# Nanobody swaps against an ECF sigma-24 factor

The target was an ECF subfamily RNA polymerase sigma-24 factor from Alphaproteobacteria.

Target sequence: MFDRASRADQLEQGLRRYLPRLFGYALSLTGDEEKAQDLVQECAMRALDAARVPADEAAFRAWLFKILRNLWIDRQRKSLESVLDTEESLLIPDLSASEGRLIDGITVHQALDRLSPAAREILCLVDLAGFTYMEAAELLEVPVGTVMSRISRARAALHAALQQSNVRALHAKRGS

Starting nanobody, numbered sequentially along the chain: EVQLVESGGGLVQAGGSLRLSCVASGITFTSVGMAWYRQPPGNERDWVATIIVEFPFYADSVKGRFTVSRDNAKNTLYLQMNSLEPEDTATYYCWDYDNKIWGQGTLVTVSS

Predicted starting complex, target first:
């Protein structure tokens, strides 16, 4: 069918381009690689099952990330219900779990790990995934002005984290 | 008419390796995502691994031991299984997300 061939091409191109960015976003939300993997897989499966897929690239990106964010919100509700039943599951995402790794240089990933969840989220949407401020505002359901102030503070925090890591990497580079 | 046919199953000792194949036939292959599932004797079918475009995902129980891959030119999905344990004993099925079809399954038996 003509529509199905076009749909499959749109999915293949969009998922190829945006799955890595979607994983980065999922990681910013969950703080856990395995949970991020689970979210991305379920999101991709829902995208594969959707009757219609946005043809426009920006619309595809917004649509895909909305699916993932809604899944994450739903899991946060389930996690709260589970915690009320078990008492042991109040988990705060911890992106510093990889501190035992030997890394010679600075990466954006390392710097993002040092930021608050809100700062990681807005940077992942705007600077890494390419959302406009209006697109991010629509996804997050906040005013555009809120996005602008959040991204400004997040970029300042990222810059500070990169400068501190750069100093350490420069001093360590000759001694390794 | 689309069919998925798994192969490569058999009897293997614990610690051994097997490579499963799933060949798609009778289609113009446009599938974006494919997966491996397994059904241990007397149990429900469990997810093992998924490959979406080129990006693999794994269940915790197999991470680091199994590798999913695909060769689109041959319409074939692979599962390389290393360091096999008796708990890996199951009938292994491939699944095509786009066409929503299962293969017939291939039996893997891991003896201790």
């Amino acid at each position: 069918m003509f529509d199905r061939a076009s749909r499959a091409d749109q999915l293949e191109q969009g998922l190829r381009r945006y799955l890595p960015r979607l994983f980065g976003y999922a990681l910013s939300l969950t703080g856990d690689e395995e949970k991020a993997q689970d979210l991305v897989q379920e999101c991709a499966m829902r995208a594969l099952d959707a009757a219609r897929v946005p043809a426009d690239e920006a619309a595809f990106r917004a649509w895909l990330f909305k699916i993932l964010r809604n899944l994450w919100i739903d899991r946060q509700r389930k996690s709260l219900e589970s915690v009320l039943d078990t008492e042991e599951s109040l988990l705060i995402p911890d992106l510093s779990a990889s501190e035992g790794r030997l890394i010679d240089g600075i990466t954006v990933h390392q710097a993002l790990d040092r930021l608050s969840p809100a700062a990681r989220e807005i940077l992942c949407l705007v600077d890494l995934a390419g959302f406009t401020y209006m697109e991010a505002a629509e996804l997050l359901e906040v005013p555009v002005g809120t996005v602008m102030s959040r991204i400004s503070r997040a970029r300042a925090a990222l810059h500070a984290a990169l400068q501190q890591s750069n100093v350490r990497a420069l001093h360590a580079k000759r001694g390794s | 008419e689309v069919q998925l046919v798994e192969s490569g199953g058999g009897l293997v000792q614990a610690g051994g390796s097997l490579r499963l194949s799933c060949v798609a036939s009778g289609i113009t292959f446009t599938s974006v995502g494919m997966a491996w599932y397994r059904q241990p004797p007397g149990n429900e079918r469990d997810w093992v691994a998924t490959i979406i475009v080129e990006f693999p995902f794994y269940a915790d129980s197999v991470k680091g031991r199994f590798t999913v891959s695909r060769d689109n030119a041959k319409n074939t999905l692979y599962l390389q299984m290393n360091s096999l344990e008796p708990e890996d004993t199951a009938t292994y099925y491939c699944w095509d997300y786009d066409n929503k079809i299962w293969g017939q399954g291939t039996l893997v038996t891991v003896s201790s």

Every structure and binding effect described here was predicted by computation, and none was measured.

## Step 1: T50N + F55L

T50N + F55L came out about level with the starting design in the prediction. In the binder's CDR2, T50 had no steady contact, and asparagine only grazed the target's Q41 and M45. The binder's F55 had rested on target L19 and P20, and leucine kept L19 while giving up P20. A smaller hydrophobic side chain therefore seemed tolerable there, at least alongside N50. The starting design remained the running best.

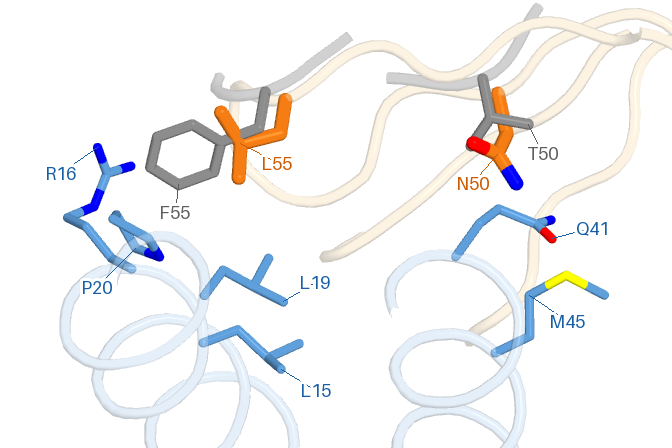
T50N + F55L near target L19, P20, Q41 and M45, with old side chains in gray, new ones in orange and target residues in blue. These views use one predicted model apiece and draw its polar contacts as dashes; only those that persist from model to model count as bonds in the text.

## Step 2: F55D + Y97L

The predicted effect of F55D + Y97L was negative. The binder's F55 had covered target L19 and P20, and its Y97, in CDR3, had lain against target M45 and L48. The variant could not be placed reliably, so its contacts were unknown. Aspartate was the likelier culprit, since it would set a charge against a nonpolar patch that had accepted leucine, but the swaps were not separated. Neither was kept.

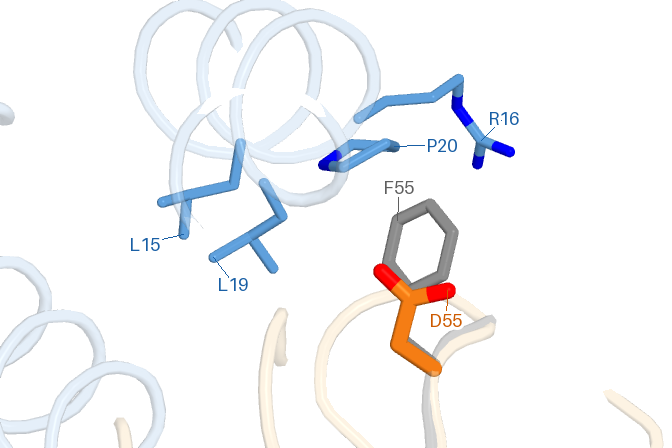
F55D overlaid on the earlier pose, beside target L15, R16, L19 and P20.

## Step 3: F29K + N99R

F29K + N99R came out ahead in the prediction. The binder's F29, in CDR1, had made no lasting contact, whereas lysine reached the target's D9 and formed a salt bridge. Position 99, in CDR3, had no steady partner as either asparagine or arginine. The new ion pair was the natural explanation, although an indirect contribution from R99 could not be excluded. Both swaps entered the running best.

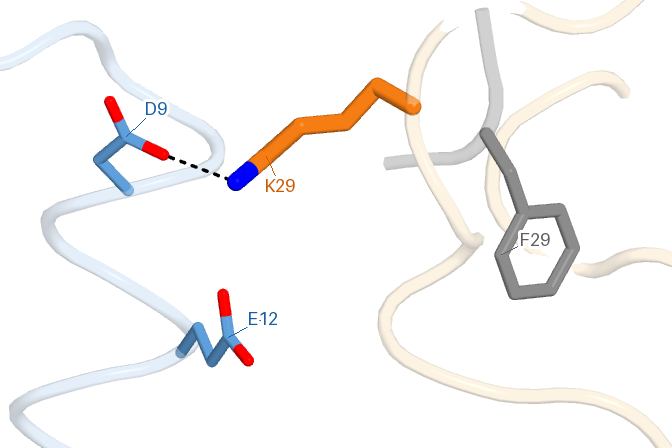
F29K with target D9 and E12.

## Step 4: V53S + F57D + K100H

With V53S + F57D + K100H, the predicted effect was strongly negative. In the running best, V53 leaned on target E12 and R16, F57 lay over target Q37, V40 and Q41, and K100 paired with target D49. No dependable pose emerged for the variant. Serine and aspartate would offer less nonpolar surface, and histidine, being shorter than lysine and mostly uncharged, would be a poor salt-bridge partner. Any of these could have mattered, and all were dropped.

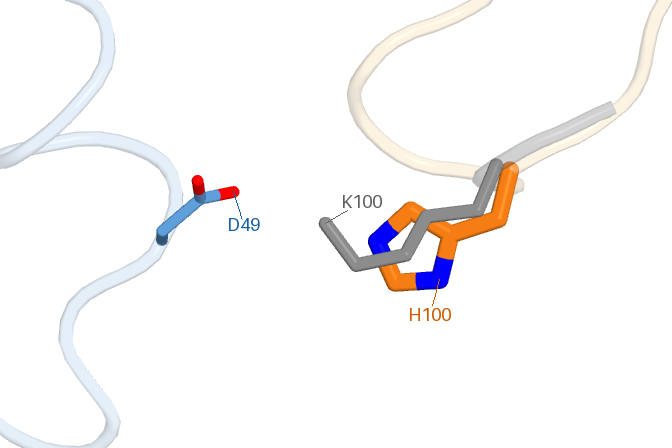
K100H superposed on the earlier pose, next to target D49.

## Step 5: F57H + Y97W

F57H + Y97W fell far behind in the prediction. Both positions kept an aromatic ring, yet the binding geometry became uncertain. Histidine was smaller and more polar than the phenylalanine that had covered target Q37, V40 and Q41, while tryptophan may have been too bulky for the tyrosine's place against target M45 and L48. Aromatic character alone was evidently not enough, and the running best stood.

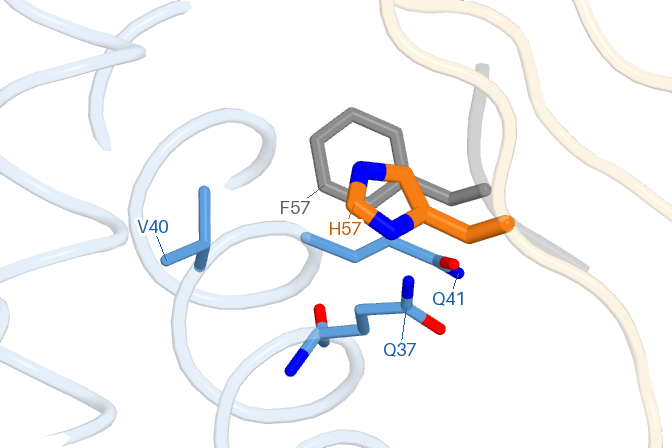
F57H with target Q37, V40 and Q41.

## Step 6: V32Y + Y97F

For V32Y + Y97F, the prediction showed a large negative effect. The binder's V32, in CDR1, had fitted against target E12 and L48, and Y97 had touched L48 as well. Phenylalanine removed only a hydroxyl, whereas tyrosine at 32 added a whole ring, so crowding at 32 seemed the more probable cause. With no trustworthy pose, that remained an inference. The pair was discarded.

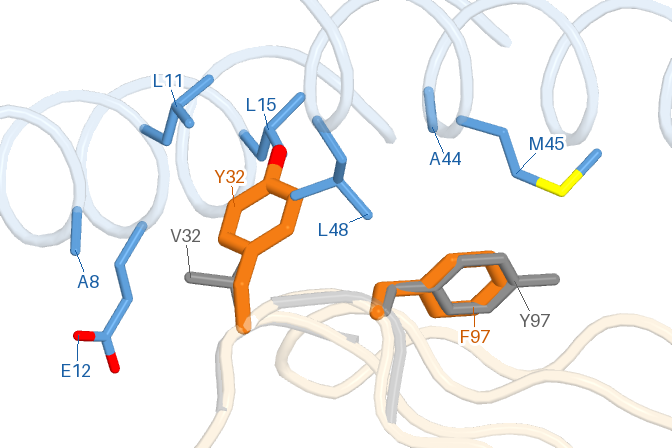
V32Y + Y97F laid onto the earlier pose, near target E12, M45 and L48.

## Step 7: T30P + I52V + Y97I

The predicted effect of T30P + I52V + Y97I was positive. In CDR2, the binder's I52 had touched target A44 and L48, and valine held both while also meeting L19. Isoleucine at 97 preserved the tyrosine's contacts with target M45 and L48. Position 30, in CDR1, had no steady contact before or after, though proline may have stiffened the loop.

Elsewhere, the binder's T50 gained a hydrogen bond to target Q41, and its F57 lost touch with target Q37. The smaller side chains may have let the nanobody settle differently against the helices, but no single swap could be credited. All three were carried into the running best.

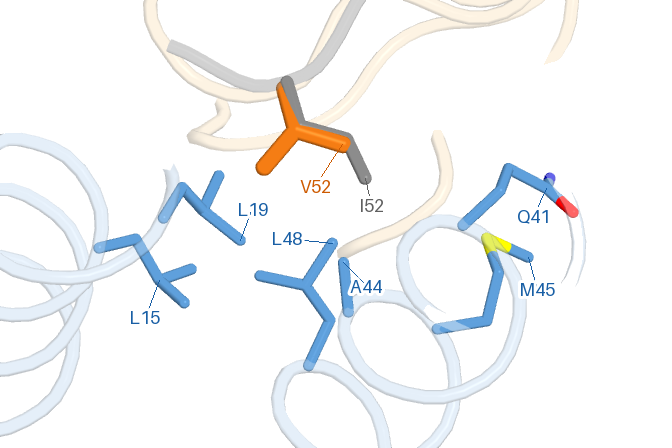
I52V among target L15, L19, A44 and L48.

## Step 8: V53K + E54W

V53K + E54W came out far behind in the prediction. These CDR2 neighbors had both engaged the target's R16, V53 by packing against it and E12, and E54 through a salt bridge. Tryptophan removed the acidic partner, and lysine would bring a positive charge near the arginine, which together could explain why no convincing pose was found. The running best was unchanged.

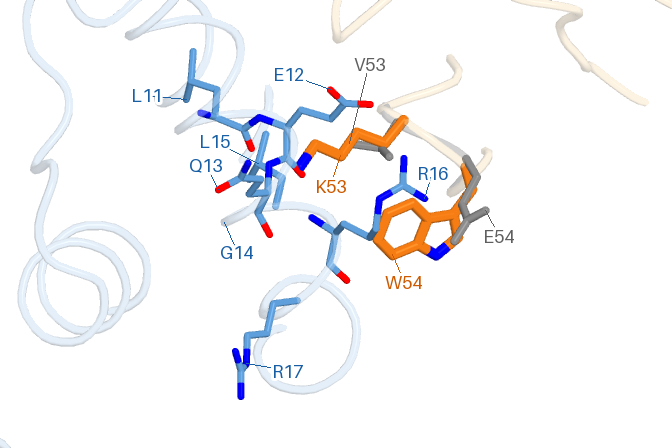
V53K + E54W overlaid on the earlier pose, beside target E12, L15 and R16.

## Step 9: V32A + F57L + K100I

A strongly negative predicted effect followed from V32A + F57L + K100I. Alanine would reach less far than valine toward target E12 and L48, leucine lacked the flat ring that had covered target V40 and Q41, and isoleucine could not replace the lysine's salt bridge to target D49. The variant had no reliable placement, and the loss could not be divided among the swaps. None was retained.

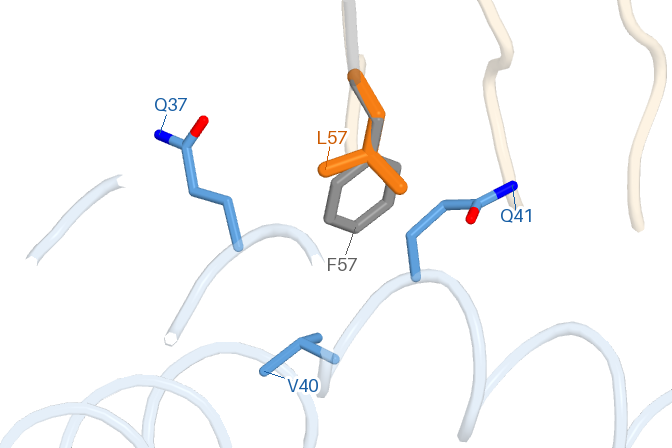
F57L superposed on the earlier pose, with target Q37, V40 and Q41.

## Step 10: G33M + F57R

G33M + F57R ended up far behind in the prediction, leaving the running best in place. The binder's G33, in CDR1, had only brushed target L48, and there may have been no room for a methionine side chain. Arginine would put a flexible, charged group where F57 had lain on target V40 and Q41. The pose was too uncertain to confirm either reading.

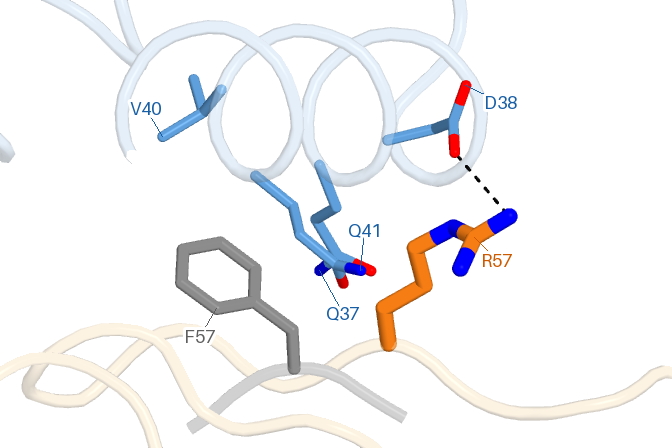
F57R with target Q37, D38, V40 and Q41.

## Step 11: K29E + V52K

The predicted effect of K29E + V52K was sharply negative. Glutamate reversed the charge that had paired with target D9, and lysine introduced a charge where valine had nestled among target L19, A44 and L48. The modelled complex was unreliable, but repulsion at the first site and burial of a charge at the second were both plausible costs. The running best kept K29 and V52.

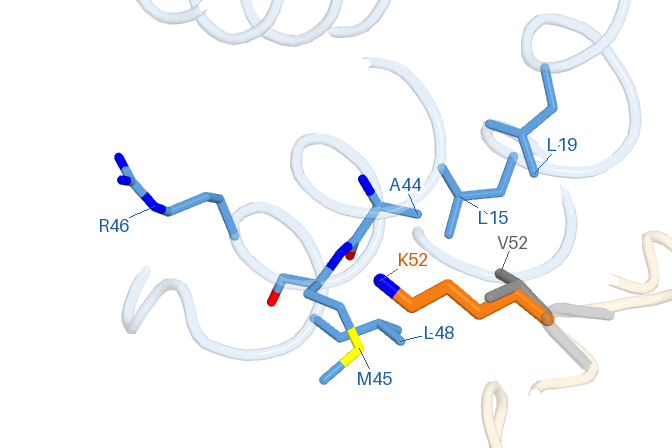
V52K laid onto the earlier pose, among target L15, L19, A44 and L48.

## Step 12: V52N + I97V

In the prediction, V52N + I97V came out a long way behind. Asparagine was near valine in size, but its amide would find few hydrogen-bond partners among target L19, A44 and L48. Valine at 97 merely trimmed a carbon from the side chain facing target M45 and L48. No clear pose resulted, and chemistry pointed more toward the polar swap. The variant was set aside.

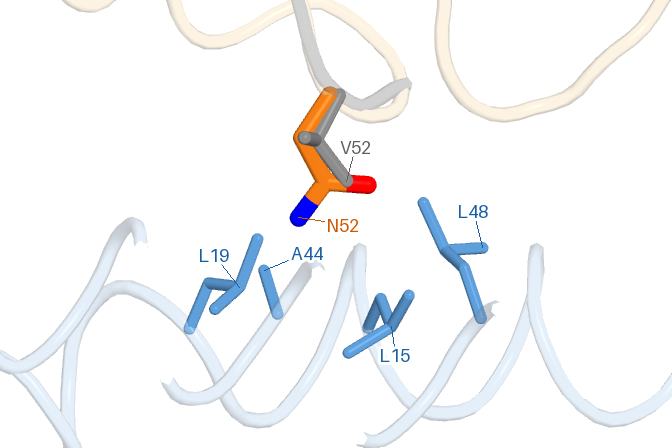
V52N overlaid on the earlier pose, with target L15, L19, A44 and L48.

## Step 13: S31A + I97V

S31A + I97V had a positive predicted effect. Valine at 97 maintained the packing against target M45 and L48, and position 31, in CDR1, had no steady contact as serine or alanine, so the contacts did not explain the gain. The result did show that V97 could be accommodated, strengthening the case against V52N in step 12. This variant became the running best.

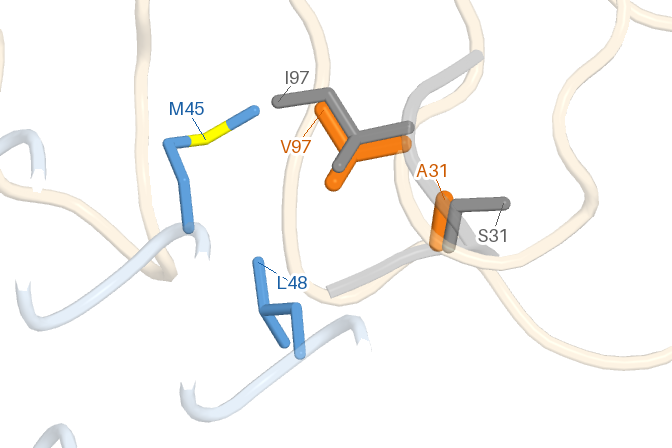
S31A + I97V with target M45 and L48.

## Step 14: G33D + V97L

G33D + V97L landed far behind in the prediction. Aspartate would add bulk and charge where glycine had skimmed target L48. Leucine stayed hydrophobic but branched farther from the backbone than valine, which might have altered the fit against target M45 and L48. As in step 2, L97 arrived with a new aspartate and the pose was undetermined, so leucine itself could not be judged. Neither swap was adopted.

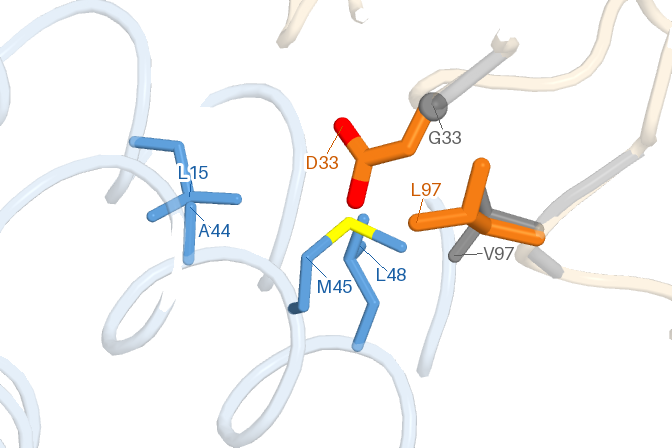
G33D + V97L superposed on the earlier pose, near target A44, M45 and L48.

## Step 15: G33S + T50V + V53E

For G33S + T50V + V53E, the predicted effect was heavily negative. Valine at 50 resembled threonine in shape and might still have touched target M45, but it lacked the hydroxyl for the hydrogen bond to target Q41. Glutamate at 53 could have paired with target R16 but would also sit near the acidic E12. Even serine might have crowded position 33 beside target L48. No credible pose distinguished these possibilities, and the running best held.

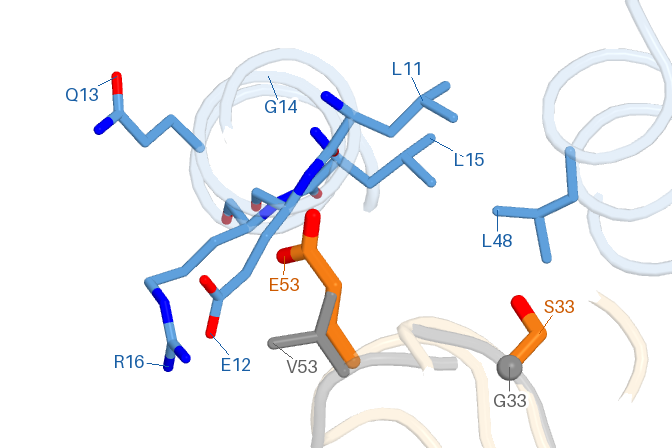
G33S + V53E laid onto the earlier pose, beside target E12, R16 and L48.

## Step 16: V32L + E54Y

V32L + E54Y came out well behind in the prediction, a large loss. The binder's V32 had fitted against target A8, E12 and L48, and its E54 had paired with target R16. The variant was modelled in a different pose, with L32 against target V108 and H109 and Y54 lacking any steady partner. Extra bulk and the missing salt bridge may together have disfavored the original site. The swaps were not kept.

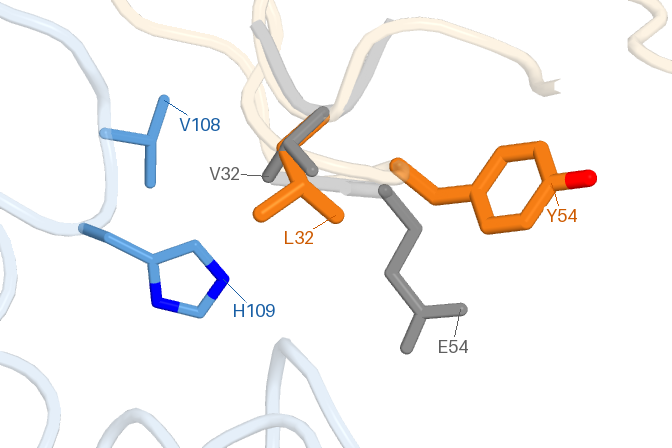
V32L + E54Y with target V108 and H109, the earlier binder superposed on the variant's pose.

## The final design

The best design overall came from step 13 and differed from the start by F29K + T30P + S31A + I52V + Y97V + N99R. It came out far ahead of the starting nanobody in the prediction, and its interface was modelled with confidence.

Final sequence: EVQLVESGGGLVQAGGSLRLSCVASGITKPAVGMAWYRQPPGNERDWVATIVVEFPFYADSVKGRFTVSRDNAKNTLYLQMNSLEPEDTATYYCWDVDRKIWGQGTLVTVSS

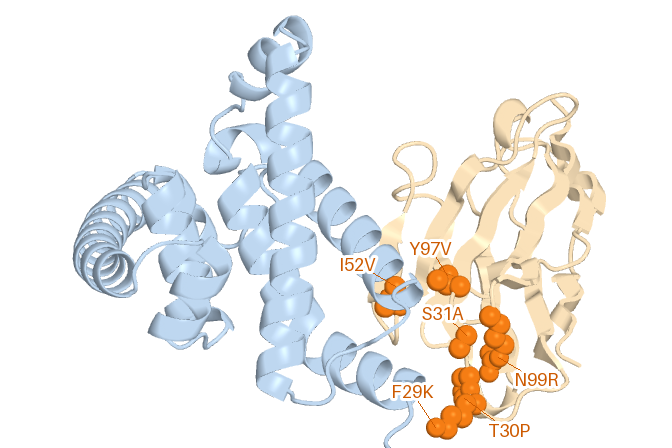
The whole final complex, with the target in pale blue, the binder in pale orange and side chains that differ from the start as orange spheres.

## What this target wants from a binder

The predictions favored compact hydrophobic side chains against the nonpolar faces of the target's helices. Binder V52 met target L15, L19 and A44, V97 met M45 and L48, and V32 met A8, E12 and L48, with glycine retained at binder position 33. Larger nonpolar groups lay alongside: binder F55 on target R16, L19 and P20, where leucine also seemed acceptable, F57 on V40 and Q41, and framework W47 on Q41.

Around this core, the predictions favored complementary charges, with binder K29 opposite target D9, E54 opposite R16 and K100 opposite D49. Binder V53 packed against target E12 and R16, and T50 hydrogen-bonded to Q41 while touching M45. The binder's framework D60 sat near the like-charged target E34, a possible liability that went untested.

The changes to avoid, on these predictions, were polar or charged groups at binder positions 52 and 53, an acid at 55, a size change at 32, a side chain at 33, replacement of F57 and loss of the salt bridges. Since every swap was tried in combination, these preferences were inferred from patterns across the steps.